# Shaping a minibinder against a DUF4145 protein

The target was a DUF4145 domain-containing protein from Lactobacillaceae. Its site was a mostly helical surface with a loop at one edge, and the binder was an 87-residue helical miniprotein. All structures and outcomes were computed by structure prediction, not measured.

Target sequence: MLAQFPNNSVRSFDPLIQKCSPRFVDLYNSAFDAEQNGHLDLAGMGYRASLEVLIKDWALQYSGESKDTISKYNLNNAISHFLQNDVAAFASSDVVREFGNDFTHWDRPDNFEAISYLSVIKTYMDIFINSVLIRLQISNPPAGRAHHSDSNNN

Starting binder: MTRAEELEEVLREELSVADAEMKFTYGPEEAEEVKALLRDQFRRNRIPPAEARDQLAQLLPVFEAMRRGPAKRRLRDRLLAHLRAQR

The predicted pose of the binder on its target:
Amino acid sequence: MLAQFPNNSVRSFDPLIQKCSPRFVDLYNSAFDAEQNGHLDLAGMGYRASLEVLIKDWALQYSGESKDTISKYNLNNAISHFLQNDVAAFASSDVVREFGNDFTHWDRPDNFEAISYLSVIKTYMDIFINSVLIRLQISNPPAGRAHHSDSNNN
Amino acid sequence: MTRAEELEEVLREELSVADAEMKFTYGPEEAEEVKALLRDQFRRNRIPPAEARDQLAQLLPVFEAMRRGPAKRRLRDRLLAHLRAQR
């Protein structure tokens, strides 16, 4: 093994996030790895892509809409449609979308600066991820009493 | 206290905490509209009071970020347009 393999850390996520969207965790950590290796354009593109994956995997679980229907939304419309009742999730994801677009689109603003843009993206991704986690926790309350009922009978 | 009464208390508390930042982000007239639209959304969707508290508390740092970046006007205008469309 060559000593020059990256020894970058990976980000761990709450098990509820991992269960909801394993593709998000993989894609986010691919973007995180690209950033640590100085591939900032790929990192920004990857973070934006991971946002869409999380929104859609979460929507698949709660919305009652089919995978085919969900797949037709672009990111802008997915945010507006699936996050319409969670203002913190809408607003934080919209920040990620706006800043992430400048890594994807050919036309960048004159004041584009990749390091500061990635800092904003990661900060607001954290707010969004926490919004999703709160909703998953509400839907999956701590298992104590439910487990006790099943276990106590044994 | 009923769940509806608890929601009204949460809305009053959390929107009061966020008032200065909303006025800084939107100006005084649009800030009042944003607060009214948020109240309507939470009431119409019967958002549980604990969830409403969490959402409103998390919104404060988002307003702070909207003021910093080059996209700040587009972001705040888009949130206001979104809330208007939810009526």

Each design added substitutions to the parent sequence, meaning the best binder so far.

## The central helices and neighbouring loop

The L59E+V62R+P70S design gave a large loss in predicted affinity. Binder L59 had rested on target V87, V62 on target A91, Y124 and I127, and P70 on target F99 and Y117. No reliable complex emerged, perhaps because charged and polar groups suited these greasy surfaces poorly.

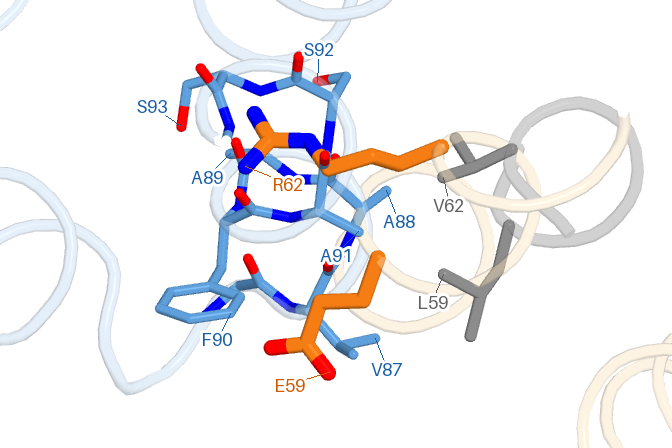
V62R and L59E near target V87 and A91, overlaid on the parent's pose, with old side chains gray, new ones orange and target residues blue. These views use one predicted model apiece and draw its polar contacts as dashes; the text counts only contacts that most of the models share.

Following Q55L+Q58Y+R78Y, modelled binding was severely impaired, and the binder's placement became uncertain. Binder Q55 had hydrogen-bonded to the backbone of target N85 and V87, Q58 had bonded to target S131, and R78 had lain against target D94. Leucine cannot make side-chain hydrogen bonds, and the tyrosines may have fitted poorly.

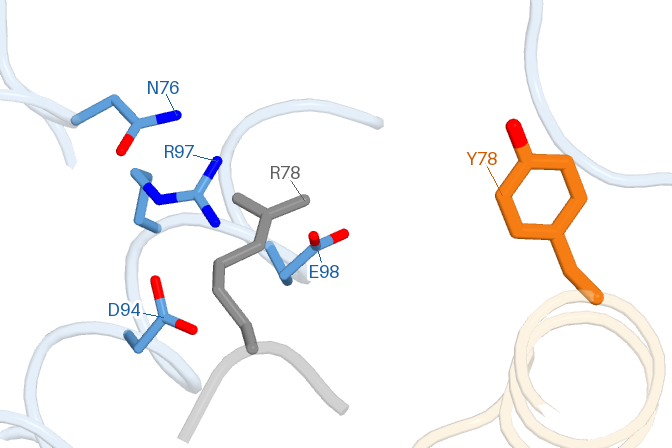
R78Y near target D94, R97 and E98, overlaid on the parent's pose.

Introduced into the parent sequence, E51Q+Q55V produced a loss in predicted binding. Binder residue 51 gave up its salt bridge to target R135 and only grazed target I134 and Q137. Binder V55 lay against target I134 instead of bonding to the loop backbone. Either missing polar interaction could have mattered.

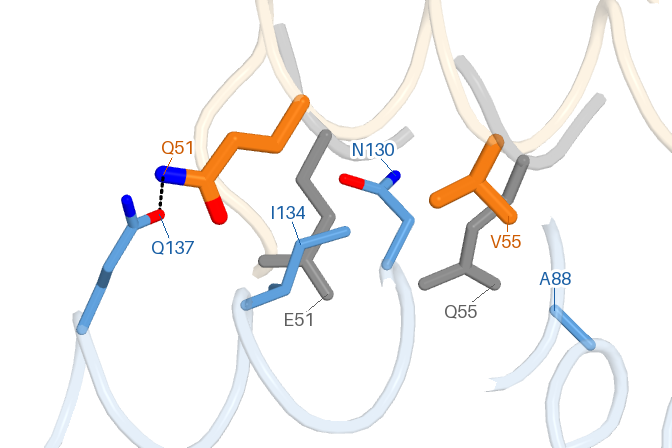
Q55V and E51Q near target A88, I134 and Q137, with the parent overlaid on the new pose.

## Around the target loop

One would expect the Q41H+H82F variant to bind more weakly than its parent. Binder residue 41 shifted its backbone hydrogen bond from target Q84 to N85, while binder N45 lost its bond to N85. Binder F82 still touched target F90 but could not donate histidine's hydrogen bond to the Q84 backbone, a plausible cost.

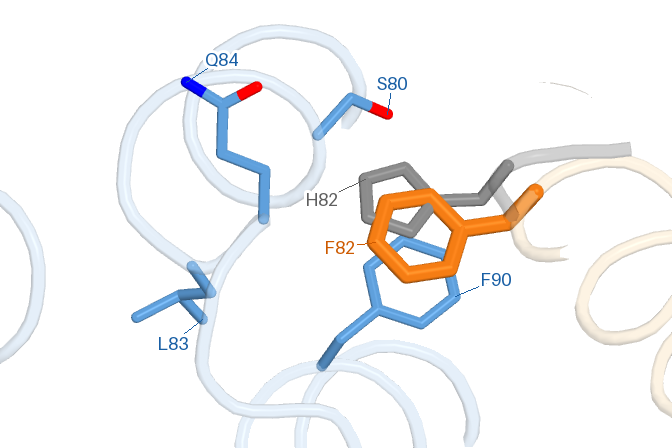
H82F beside target S80, Q84 and F90.

The Q41F+L75K+H82Y substitutions greatly enhanced predicted affinity, and this design became the parent sequence. Binder F41 traded a hydrogen bond for packing across target Q84, N85 and V87. Binder residue 75 moved from target D94, V95 and E98 to the rings of F99 and Y124, which lysine's long hydrocarbon stem can cover. Binder Y82 kept both the Q84 backbone bond and the F90 contact. No single substitution could be credited.

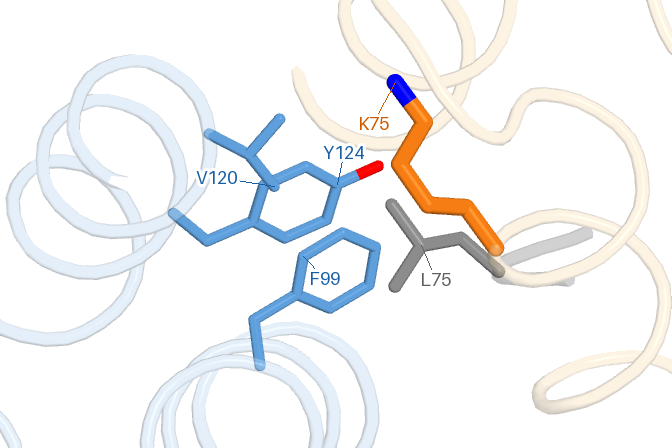
L75K near target F99, V120 and Y124, with the parent overlaid on the new pose.

The R3E+N45K design brought a gain in predicted affinity and became the next parent. Binder N45 had merely touched target N85, whereas the longer lysine hydrogen-bonded to it and to the target Q84 backbone. Binder residue 3 made no lasting contact in either form, so K45 was the likelier contributor, though it was not tested alone.

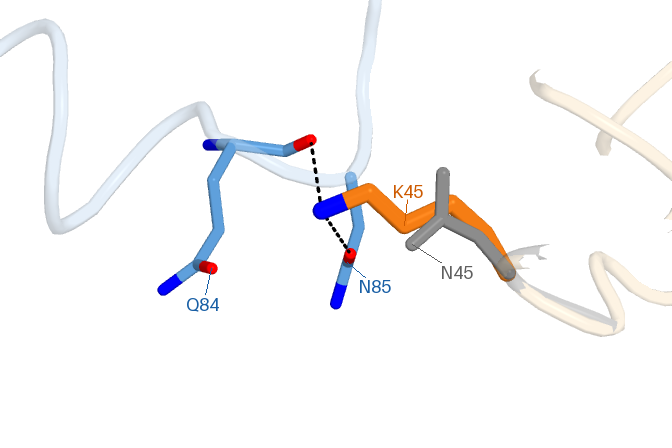
N45K beside target Q84 and N85.

## The acidic and aromatic patch

Following K75A+R78V, computed binding was strongly impaired. Binder R78 had formed salt bridges with target D94 and E98, which valine could only lean against. Binder A75 touched target V95 but no longer F99 or Y124. This patch seemed to favor long, positive side chains.

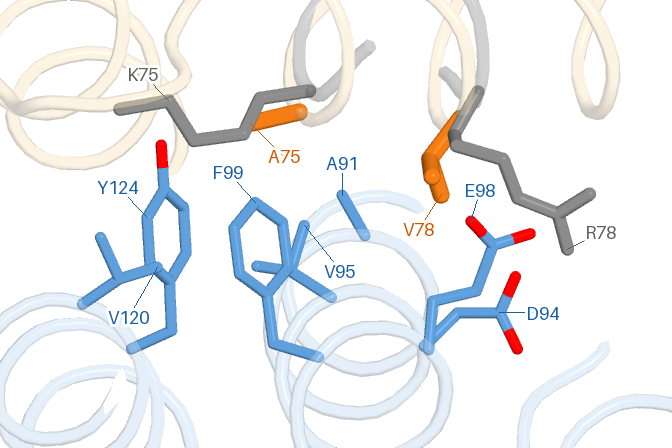
R78V and K75A near target D94, E98, F99 and Y124.

Added to the parent, K45H+L59W+A71L produced a large loss in predicted binding, with no dependable docked arrangement. The substitutions replaced binder K45's hydrogen-bonding amine and enlarged two residues already in contact: binder L59 on target V87 and A88, and binder A71 on target F99. Crowding was one possible cause.

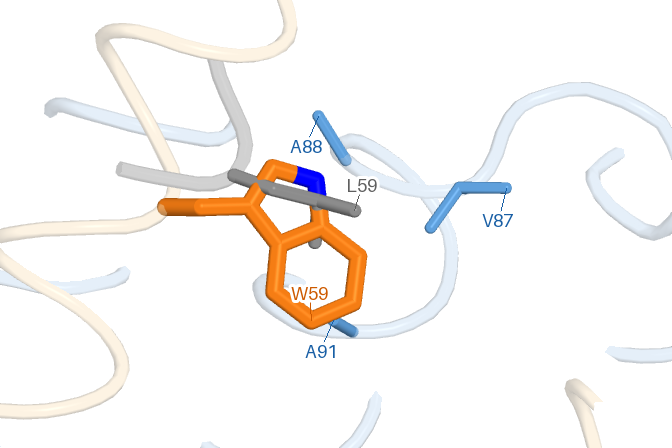
L59W beside target V87, A88 and A91.

One would expect the E64A+G69I variant to bind much more weakly. Neither binder position had steadily touched the target. Binder I69 now reached target F99, but binder P70 left target S116 and Y117, and K45 lost its Q84 backbone bond. Replacing a flexible glycine may have distorted the binder's loop.

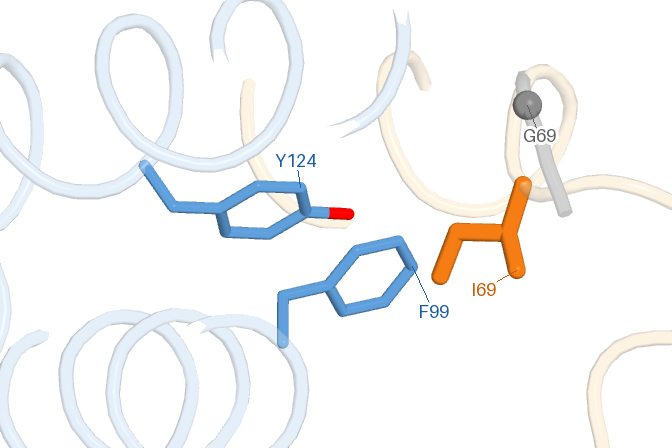
G69I near target F99 and Y124, with the parent overlaid on the new pose.

## Along the binder's third helix

The Y26F+F42M+D54N substitutions were roughly neutral for predicted affinity and were not kept. Binder residue 26 stayed off the interface, M42 only brushed target V87 where phenylalanine had packed, and N54 met target I134 as aspartate had. Binder K45 again lost its Q84 bond, suggesting that this bond alone was not decisive.

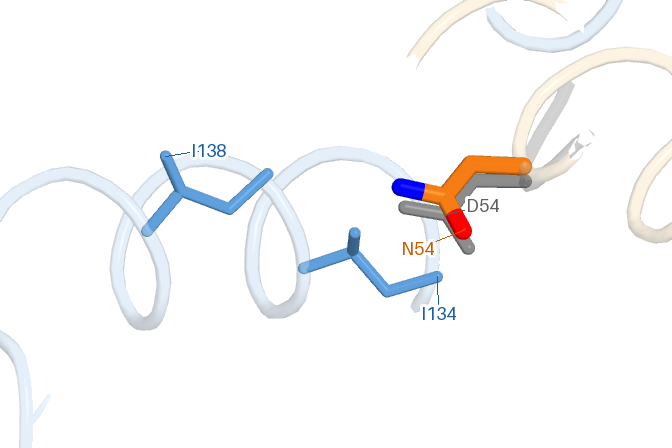
D54N beside target I134 and I138.

For P61I+V62P+K75S, the prediction was a large loss of affinity. Binder I61 kept proline's contact with target I127, but P62 lost valine's, and S75 was too short to retain target F99 and Y124. Binder Q58 also lost its bonds to target I127 and N130. Proline lacks a backbone NH, so moving it may have disturbed the helix.

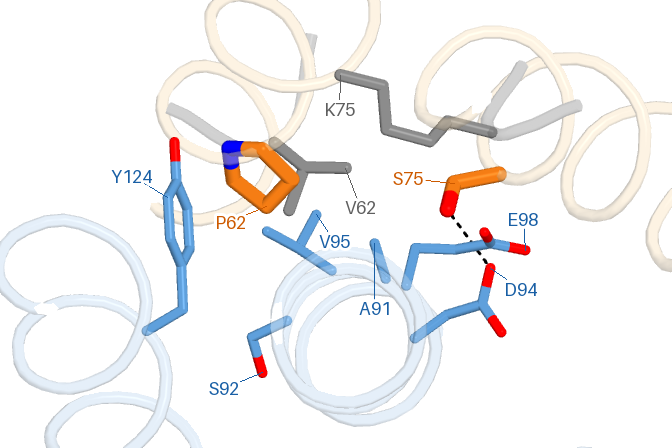
V62P and K75S near target A91, V95 and Y124, with the parent overlaid on the new pose.

Following D54K+Q58I, the complex showed impaired binding in the model. Binder residue 54 still touched target I134. Binder Q58 had hydrogen-bonded to target N130, S131 and the I127 backbone, whereas isoleucine offered only packing on target A88, S131 and I134. That lost network was the likelier cause, although the charge reversal at 54 may have contributed.

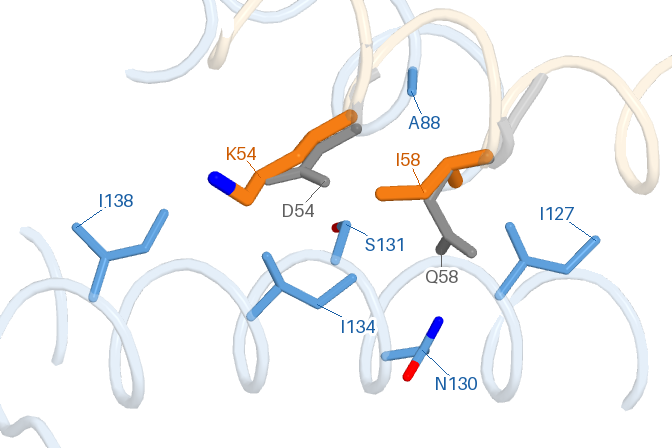
Q58I and D54K near target I127, N130, S131 and I134.

Introduced into the parent, L38I+L59I produced a steep loss in predicted binding, and no convincing complex formed. Both binder leucines had packed on target V87, with L59 also touching A88. Isoleucine is similarly hydrophobic but branches nearer the backbone, suggesting that shape mattered at one or both positions.

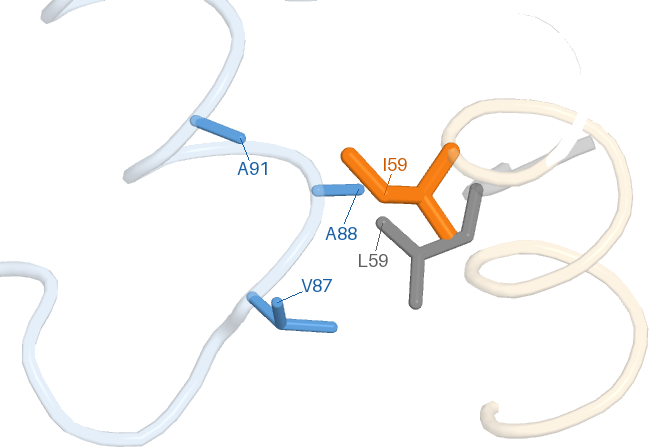
L59I beside target V87, A88 and A91.

## The binder's fourth helix and its neighbours

One would expect the R78S+Y82H variant to bind far less tightly. Binder S78 made a hydrogen bond to target D94 in place of arginine's salt bridges to D94 and E98. Binder H82 preserved tyrosine's interactions with target Q84 and F90, which pointed toward the lost charge without proving it responsible.

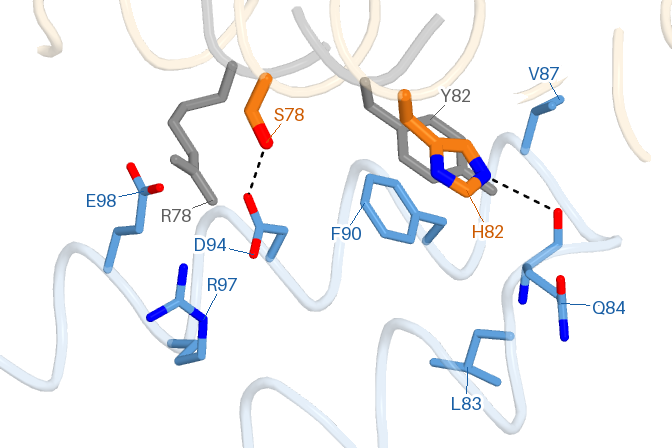
Y82H and R78S near target Q84, F90, D94 and E98.

The A65Y+L83F substitutions sharply reduced predicted affinity and left the binding mode unresolved. Binder A65 had sat against target Y124, while binder L83 had scarcely reached target V87. A ring in alanine's place may have held the helices apart, though F83 could also have upset the binder's own packing.

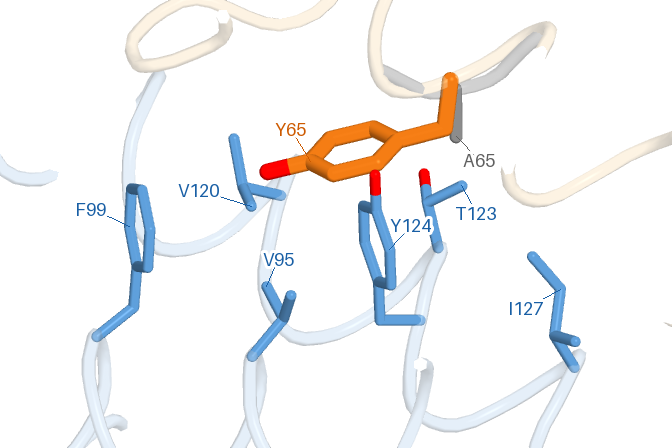
A65Y near target V120, Y124 and I127, overlaid on the parent's pose.

The L59G+R74E design gave a large drop in predicted affinity, with no trustworthy placement on the target. Glycine removed the side chain that had covered target V87 and A88, and tends to destabilize helices. Binder R74 had formed salt bridges with target E98 and D102, which glutamate would probably repel.

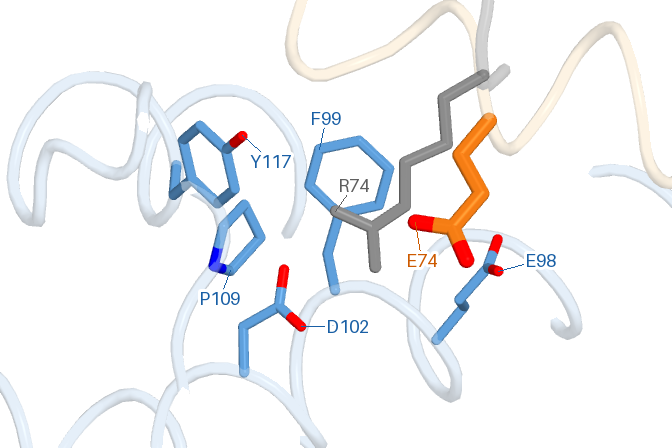
R74E near target E98, F99 and D102, overlaid on the parent's pose.

## What this target wants

The best design carried R3E+Q41F+N45K+L75K+H82Y. Its interface was modelled with confidence, and its predicted binding far exceeded that of the starting binder.

Final binder: MTEAEELEEVLREELSVADAEMKFTYGPEEAEEVKALLRDFFRRKRIPPAEARDQLAQLLPVFEAMRRGPAKRRKRDRLLAYLRAQR

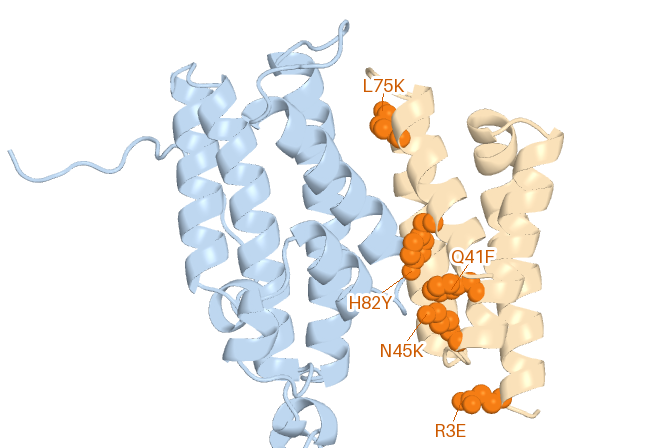
The final complex, with the target pale blue, the binder pale orange and side chains changed from the start as orange spheres.

Because substitutions always came in groups, preferences at individual positions remain inferences. Around target V87, the predictions favor hydrophobic cover from binder L38, F41 and L59; every design that replaced L59 fared far worse. They also favor hydrogen bonding to the target's Q84 to V87 stretch from binder K45, Q55 and Y82, and to target I127, N130 and S131 from binder Q58.

Across the site, the predictions favor arginines at binder 74 and 78 facing target D94, E98 and D102, with the long K75 against target F99 and Y124. Compact binder residues V62 and A65 suited target I127 and Y124, while binder 42 and 54 tolerated mild changes. The predictions argue against shortening the basic side chains, reversing their charge, swapping the bonding glutamines for hydrophobic residues, or adding bulk at close contacts and at the loop glycine, binder G69.